Engineer: The target is the DNA/RNA-binding protein Alba from Nitrososphaerota.

Its sequence: MTSENSNKSNITEERNIIFIGTKPIMSYVSATLTQLSTRPSITIKARGKRITQAVDVSQMIVKRMDTVGYVISDVRISSDSLTSQDGKQRNVSNMEIDITKE

The starting nanobody, numbered sequentially: QVQLVESGGGLVQAGGSLRLSCAASGSTSGFYFEGWYRQAPGKQRELVAAIVLLGFTLYADSVKGRFTLSRDNAKNTVYLQMNSLKPEDTAVYYCNVLGEDDYWGQGTQVTVSS

Folding the sequences together gives this model.
Amino acid sequence: MTSENSNKSNITEERNIIFIGTKPIMSYVSATLTQLSTRPSITIKARGKRITQAVDVSQMIVKRMDTVGYVISDVRISSDSLTSQDGKQRNVSNMEIDITKE
Amino acid sequence: QVQLVESGGGLVQAGGSLRLSCAASGSTSGFYFEGWYRQAPGKQRELVAAIVLLGFTLYADSVKGRFTLSRDNAKNTVYLQMNSLKPEDTAVYYCNVLGEDDYWGQGTQVTVSS
């Protein structure tokens, strides 16, 4: 008797991800706060020059909510090679910042 | 531009209650975070209670079960009901609203005597 086999899933992502793009910084702060209202953690991702904004968003949240248990729990950096429209390989920096309720 | 008007602070005996109000006026749509911080002498400012958009409410552990945060949407006013007050609740209480910018009230003193 094996009841565990009915729980198969191709995707087991337990965190929500906010990608930093071209919207005003407060839009990302709002989206992150909204996700934290229903989830214990969230990941903020950014590429290239958007990395500064990812740090800013994370700090605006953690500094206001650190005394109720919200912390930056991990920071991951990497670099990808991407092929541009002109066919050239370009390196792009990536950053992921996890905010977690302890 | 947003203006915040705080009221309801004062002196109260331990075990008593107070209700703080923070009325917002001006460009009051799009608030993402509305809440109360407090700062006691010699201590860092700490979050007491907040409402996140969608109605998720956060409380500091030290006030859970005693304080209740609520919102009157028609008046753009946030209330902090403080029951079973203790001397350690003595502090200046600051209303804070995050919208297109970060807005702070001037602060209201709450003093709880034994």

Analyst: All the structures and binding outcomes here are computed predictions, not measurements.

Engineer: The binder's Phe56, in CDR2, rests against target Ser37. Is F56K a good idea or a bad idea for binding?

Analyst: A bad idea; predicted binding drops. The mutant has no reliable placement on Alba, so I can only infer that flexible, charged lysine replaces the ring poorly in this setting.

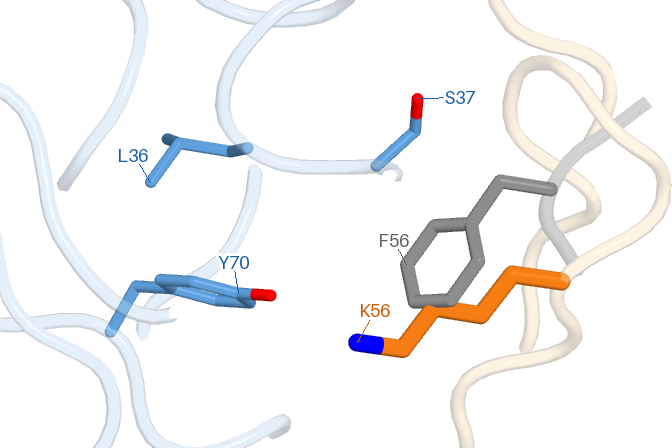
F56K, with the old side chain in gray, the new one in orange and target Leu36, Ser37 and Tyr70 in blue. Only one of the repeated predictions is pictured each time, with dashes for its possible hydrogen bonds; the text follows the consensus of the predictions, so the two can differ.

Engineer: Leu53 in CDR2 only grazes target Ser30 and Thr34. Would L53F make the binder better?

Analyst: Probably not; it looks about the same. Phenylalanine settles against Ser30, but binder Leu58 loses target Tyr70, and the two effects may cancel. The starting design remains the running best.

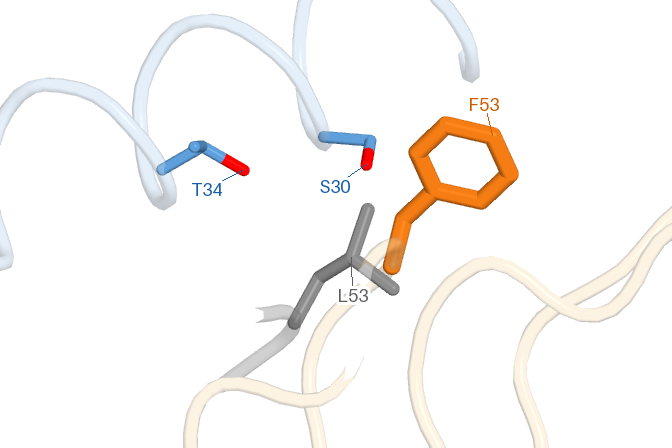
L53F beside target Ser30 and Thr34.

Engineer: Binder Phe56 meets Alba's Ser37, and Glu100 in CDR3 brushes its Met26. Which way does binding move with F56L and E100Y?

Analyst: Downward, in the prediction. No dependable complex emerges, so I can't separate losing the CDR2 ring from adding one in CDR3.

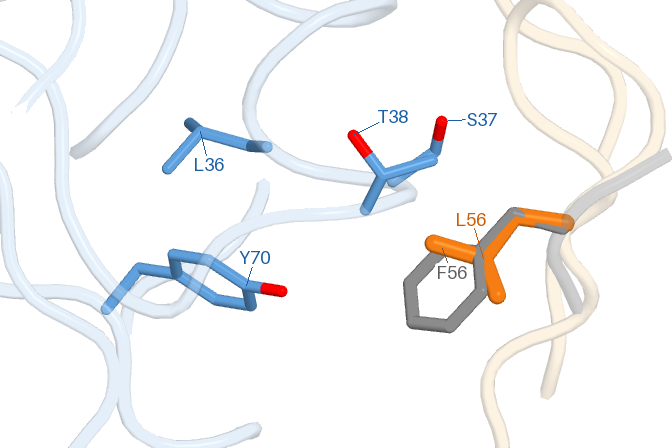
F56L laid onto the earlier pose, with target Leu36, Ser37, Thr38 and Tyr70.

Engineer: Asn96 in CDR3 hydrogen-bonds to target Arg64. Could N96E give a tighter hold?

Analyst: No, a looser hold is predicted, and the binding position is uncertain. An acid near arginine sounds attractive, but binder Asp102 already pairs with Arg64, and the longer glutamate may not fit.

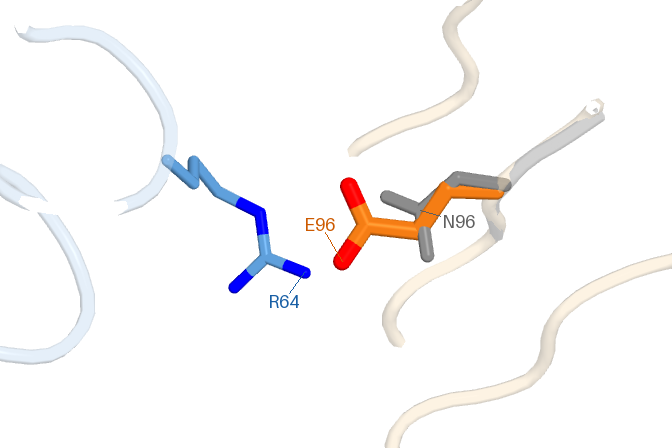
N96E overlaid on the earlier pose, with target Arg64.

Engineer: In CDR2, Leu54 has no stable contact and Tyr59 skims target Val68. Do L54Y and Y59R improve recognition?

Analyst: No, predicted recognition worsens. The mutant finds no convincing orientation, and the sparse original contacts don't explain why.

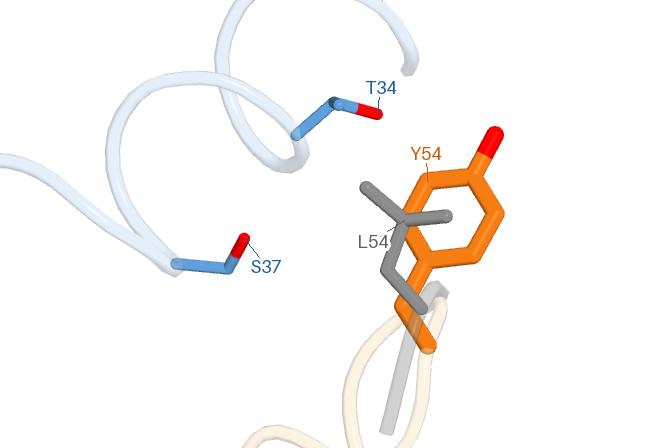
L54Y with target Thr34 and Ser37.

Engineer: Tyr32 in CDR1 lies against target Met26 and Ser30, while binder Leu53 grazes Ser30 and Thr34. Y32H with L53I: good idea or bad?

Analyst: Good idea; predicted affinity rises, and this becomes the running best. His32 keeps Met26 but gives up Ser30, and Ile53 touches as lightly as leucine did. A smaller, polar ring or a differently branched side chain may fit more comfortably, but the contacts don't explain the gain or single out either mutation.

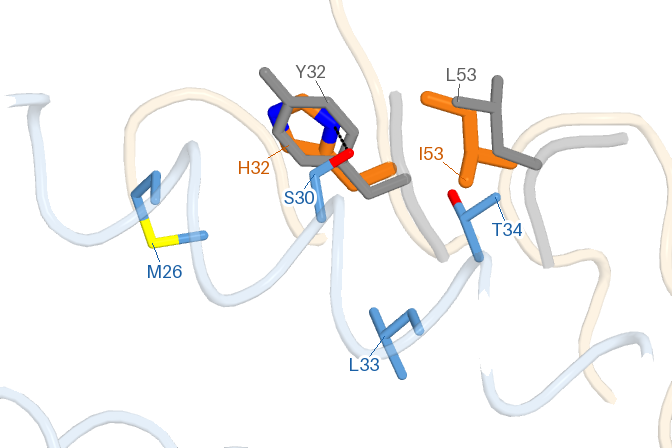
Y32H and L53I with target Met26, Ser30, Leu33 and Thr34.

Engineer: In CDR2, Val52 meets target Leu33 and Tyr59 skims target Val68; Asp101 in CDR3 has no regular partner. Would V52F, Y59D and D101G make the binder better?

Analyst: Probably not; it looks worse. Phe52 still reaches only Leu33, and neither Asp59 nor Gly101 holds a contact. Binder Phe33 and Leu47 lose their packing against target Met65 and Val68 respectively, suggesting that the combination unsettles the neighboring hydrophobic fit.

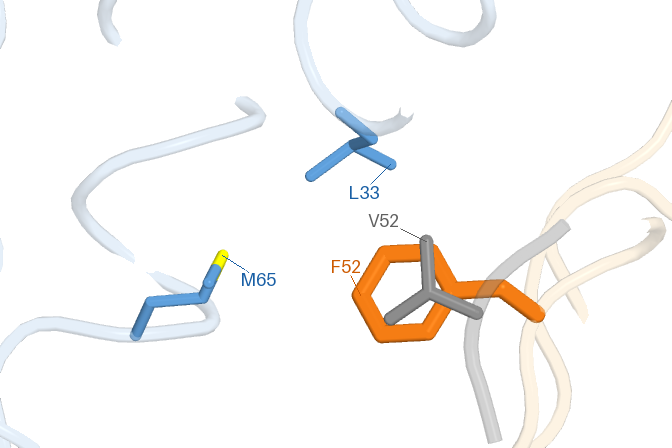
V52F with target Leu33 and Met65.

Engineer: In CDR1, His32 contacts target Met26, and Phe33 contacts target Arg64 and Met65. Gly99 in CDR3 just reaches Met26. Which direction does binding take with H32F, F33L and G99L?

Analyst: Downward: modelled binding deteriorates. Phe32 keeps Met26, but Leu33 on the binder only brushes Arg64, and Leu99 has no lasting contact. The binder shifts, separating its Leu47 from target Val68 and its Phe56 from target Serine 37. Losing the ring at 33 may contribute, though these mutations can't be judged separately.

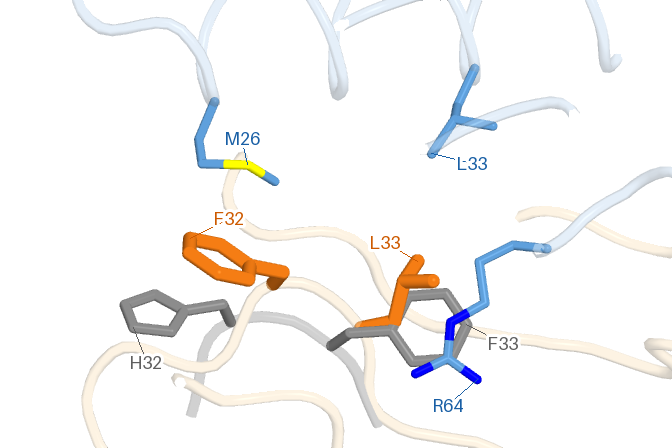
H32F and F33L, with the old binder laid onto the new pose, near target Met26, Leu33 and Arg64.

Engineer: CDR3 engages target Arg64 through Asn96's hydrogen bond, Asp102's salt bridge and packing by Leu98, which also meets target Met26. Could N96L, L98E and D102Q tighten the hold?

Analyst: No, the expected hold is far looser, with no trustworthy bound arrangement. Leucine's side chain can't hydrogen-bond, glutamine can't form a salt bridge, and glutamate brings charge to a greasy spot. Together they probably dismantle the arginine's surroundings.

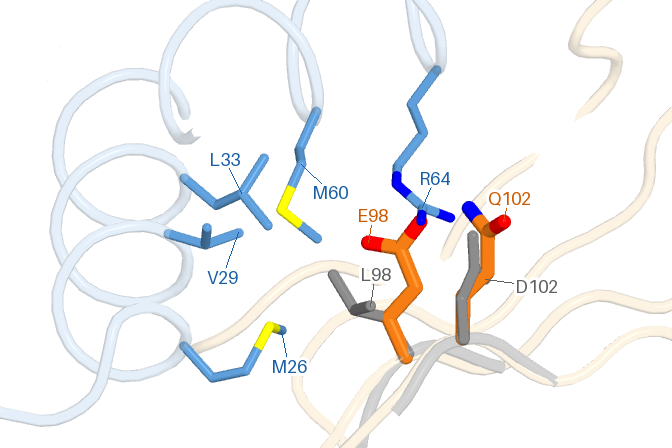
L98E and D102Q placed on the earlier pose, with target Met26, Val29, Leu33, Met60 and Arg64.

Engineer: In the running best, Phe56 lies against Alba's Leu36 and Ser37, and Leu98 against its Met26 and Arg64. Do F56K and L98I improve recognition?

Analyst: No, computed recognition worsens. Lys56 keeps only Ser37, and Ile98 only Met26. Binder Phe33 trades Arg64 for target Leu33, which binder Val52 loses, while binder Asp102 picks up Met26. The rearranged packing apparently doesn't repay the losses.

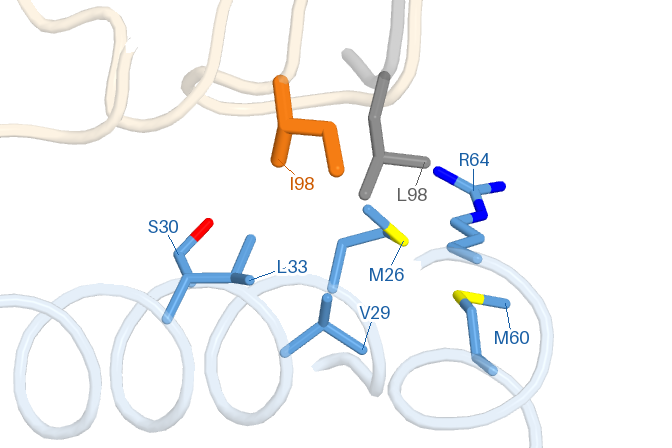
L98I with target Met26, Val29, Ser30, Leu33, Met60 and Arg64.

Engineer: Binder Val52 still meets target Leu33, and Tyr59 skims target Val68. Is V52F with Y59D, keeping Asp101, a good idea or a bad one?

Analyst: A bad one; predicted binding drops sharply, and the binder can't be placed with confidence. The pair did less harm alongside D101G, hinting that glycine there helps accommodate it.

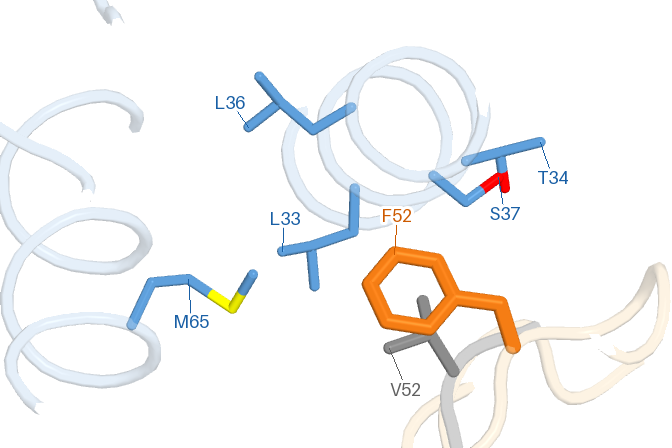
V52F with target Leu33, Thr34, Leu36, Ser37 and Met65.

Engineer: Would V52F, L98I and D101G make the binder better? Val52 touches Alba's Leu33, Leu98 its Met26 and Arg64, and Asp101 nothing consistently.

Analyst: Probably, yes; it is predicted to bind better, and all three join the running best. Phe52 spans target Leu33, Ser37 and Met65, Ile98 covers target Met26, Val29 and Leu33, and Gly101 grazes Met26. New hydrogen bonds link binder His32 to target Thr34 and the binder's Gly99 backbone to target Ser30. Binder Phe33 moves from Arg64 to Leu33, while binder Glu46 and Leu58 release target Thr67 and Met65. Each mutation has appeared in a losing combination, so they seem to cooperate in covering this hydrophobic helix face.

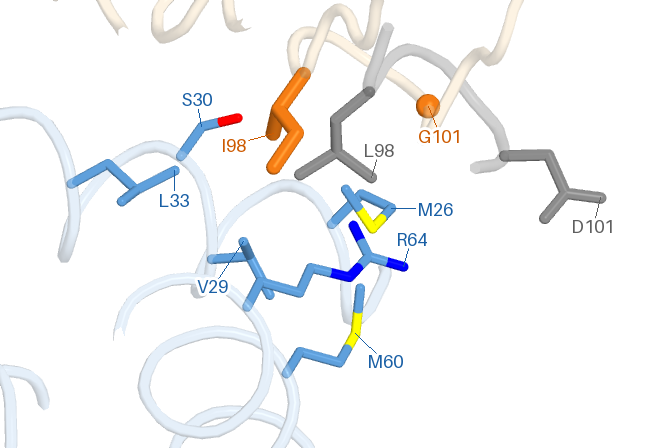
L98I and D101G with target Met26, Val29, Ser30, Leu33, Met60 and Arg64.

Engineer: Binder Asn96 now only brushes target Arg64. Which way does N96F send binding?

Analyst: Steeply downward, by prediction, leaving no credible complex to inspect. A light contact needn't mean spare room: the ring may crowd Arg64 or disturb the base of CDR3.

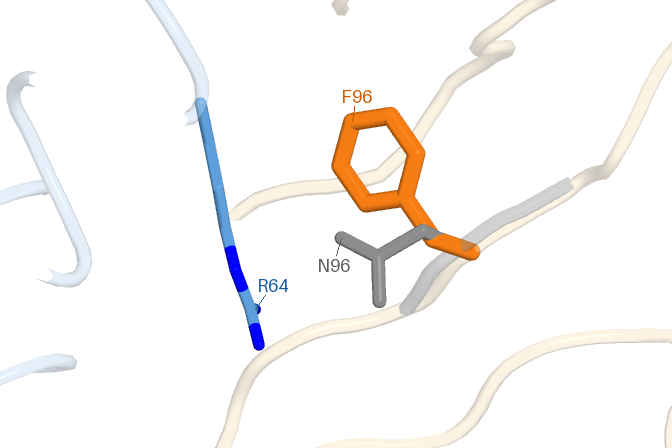
N96F superimposed on the earlier pose, with target Arg64.

Engineer: Leu58 in CDR2 sits against target Tyr70 and Lys101. Could L58V give a tighter hold?

Analyst: Yes, a tighter hold is predicted, making this the running best. Val58 contacts target Val68 and Lys101. Binder Phe52 now also reaches target Leu36 and Tyr70, and binder Phe56 reaches Lys101. The shorter side chain probably lets the neighboring rings settle closer.

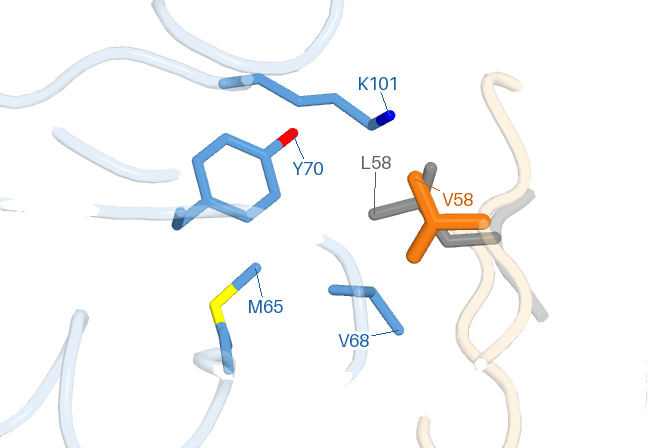
L58V with target Met65, Val68, Tyr70 and Lys101.

Engineer: Binder Tyr59 lightly touches target Thr67 and Val68. Does Y59D alone improve recognition?

Analyst: No; predicted recognition is essentially unaffected, so tyrosine stays. Asp59 just grazes Val68, suggesting that this position contributes little in the present design.

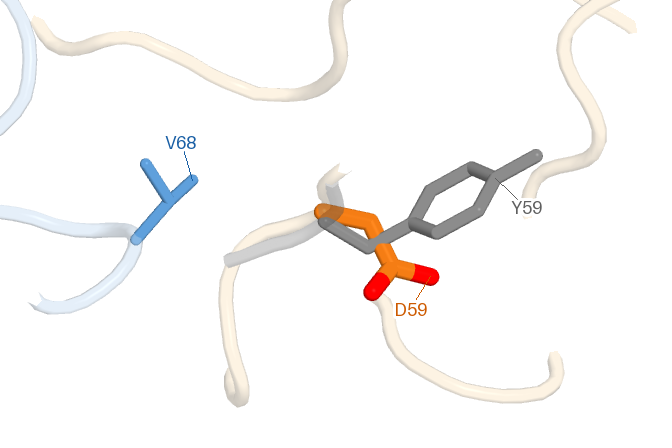
Y59D beside target Val68.

Engineer: Binder Phe56 now rests on target Ser37 and Lys101, with Tyr59 still skimming target Thr67 and Val68. F56K plus Y59D: good idea or bad?

Analyst: Neither, really. Modelled binding holds steady, and the running best stands. Asp59 remains peripheral, while Lys56 keeps Ser37 and hydrogen-bonds to target Tyr70 and the backbone of target Leu36. Those bonds may compensate for the ring, although the same mutation hurt the starting design.

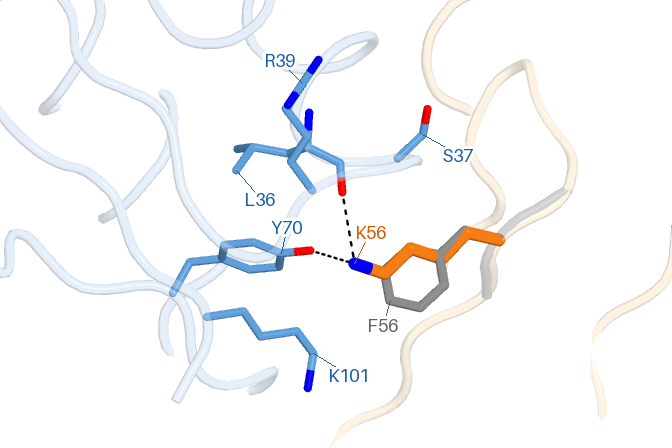
F56K with target Leu36, Ser37, Arg39, Tyr70 and Lys101.

Engineer: Phe33 in CDR1 nestles against target Leu33 and Met65. Would F33P make the binder better?

Analyst: Probably not; it looks far worse, and its placement is unresolved. Proline removes the aromatic surface and constrains the backbone, either of which could undermine this hydrophobic contact.

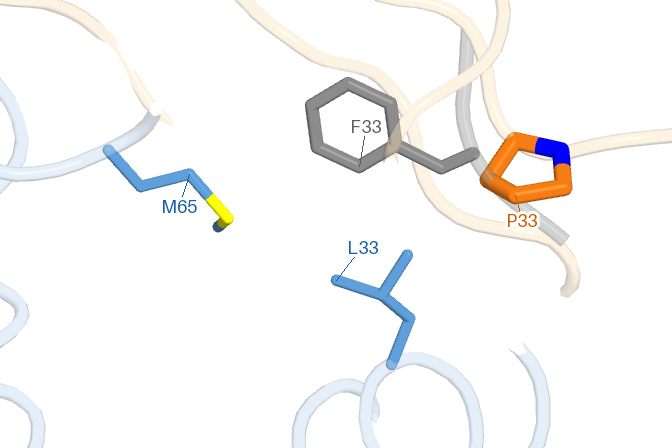
F33P laid onto the earlier pose, with target Leu33 and Met65.

Engineer: Binder His32 touches target Ser30 and hydrogen-bonds to Thr34, while Phe56 meets target Ser37 and Lys101. What direction does binding take with H32L and F56M?

Analyst: Downward: predicted binding weakens. Leu32 keeps Ser30 without the hydrogen bond, and Met56 keeps only Ser37. Binder Phe52, Ile53 and Ile98 also lose target Tyr70, Thr34 and Val29 respectively. Either mutation could be behind this wider loosening.

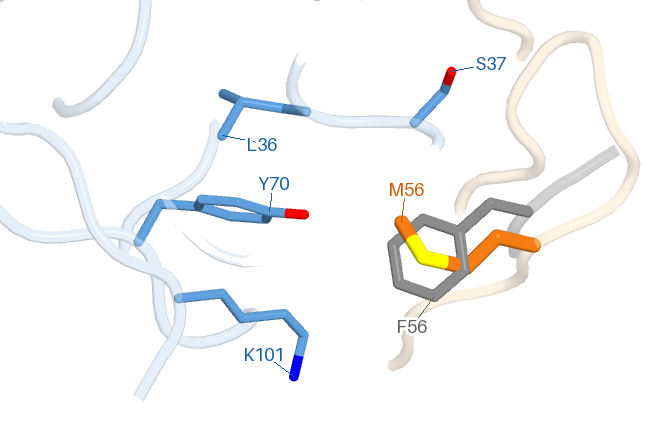
F56M with target Leu36, Ser37, Tyr70 and Lys101.

Engineer: Binder Phe52 touches Alba's Leu33, Leu36, Ser37, Met65 and Tyr70, and Phe56 its Ser37 and Lys101. Could F52M and F56E tighten the hold?

Analyst: No, the computed hold is much looser. Met52 misses Leu36 and Tyr70, and Glu56 hydrogen-bonds to Ser37 but leaves Lys101 despite their opposite charges. Binder Val58 loses Lys101 too, and Ile98 loses target Val29. Flexible chains probably fill this patch less well than the two rings.

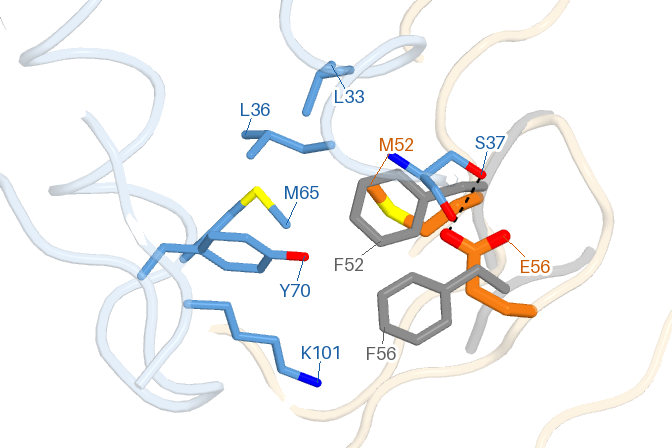
F52M and F56E with target Leu33, Leu36, Ser37, Met65, Tyr70 and Lys101.

Engineer: Which design is best overall?

Analyst: The one carrying Y32H, V52F, L53I, L58V, L98I and D101G, which is predicted to bind far better than the start, with a confidently modelled interface.

Its sequence: QVQLVESGGGLVQAGGSLRLSCAASGSTSGFHFEGWYRQAPGKQRELVAAIFILGFTVYADSVKGRFTLSRDNAKNTVYLQMNSLKPEDTAVYYCNVIGEGDYWGQGTQVTVSS

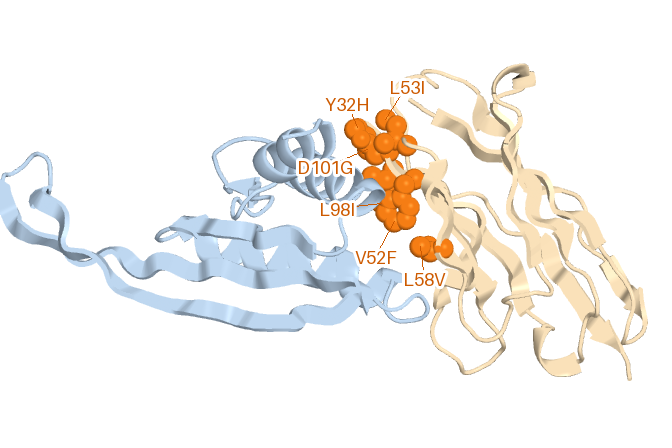
The final complex, with Alba in pale blue, the binder in pale orange and side chains that differ from the start as orange spheres.

Engineer: What does this target want from a binder?

Analyst: The predictions favor hydrophobic cover for Alba's helical surface around Val29, Leu33, Leu36 and Met65. On the binder, that means aromatic rings at 33 and 52, isoleucine at 98 in company with Gly101, and a compact valine at 58. Polar contacts complete the fit: His32 to target Thr34, the Gly99 backbone to target Ser30, the framework Leu47 backbone to target Thr67, and acidic Asp102 to target Arg64.

They favor phenylalanine at binder position 56, with lysine matching it only where it gains hydrogen bonds, while position 59 tolerates aspartate in the final setting. They disfavor proline at 33, glutamate or phenylalanine in place of Asn96, stripping away Arg64's partners, and removing the rings at 52 and 56 together.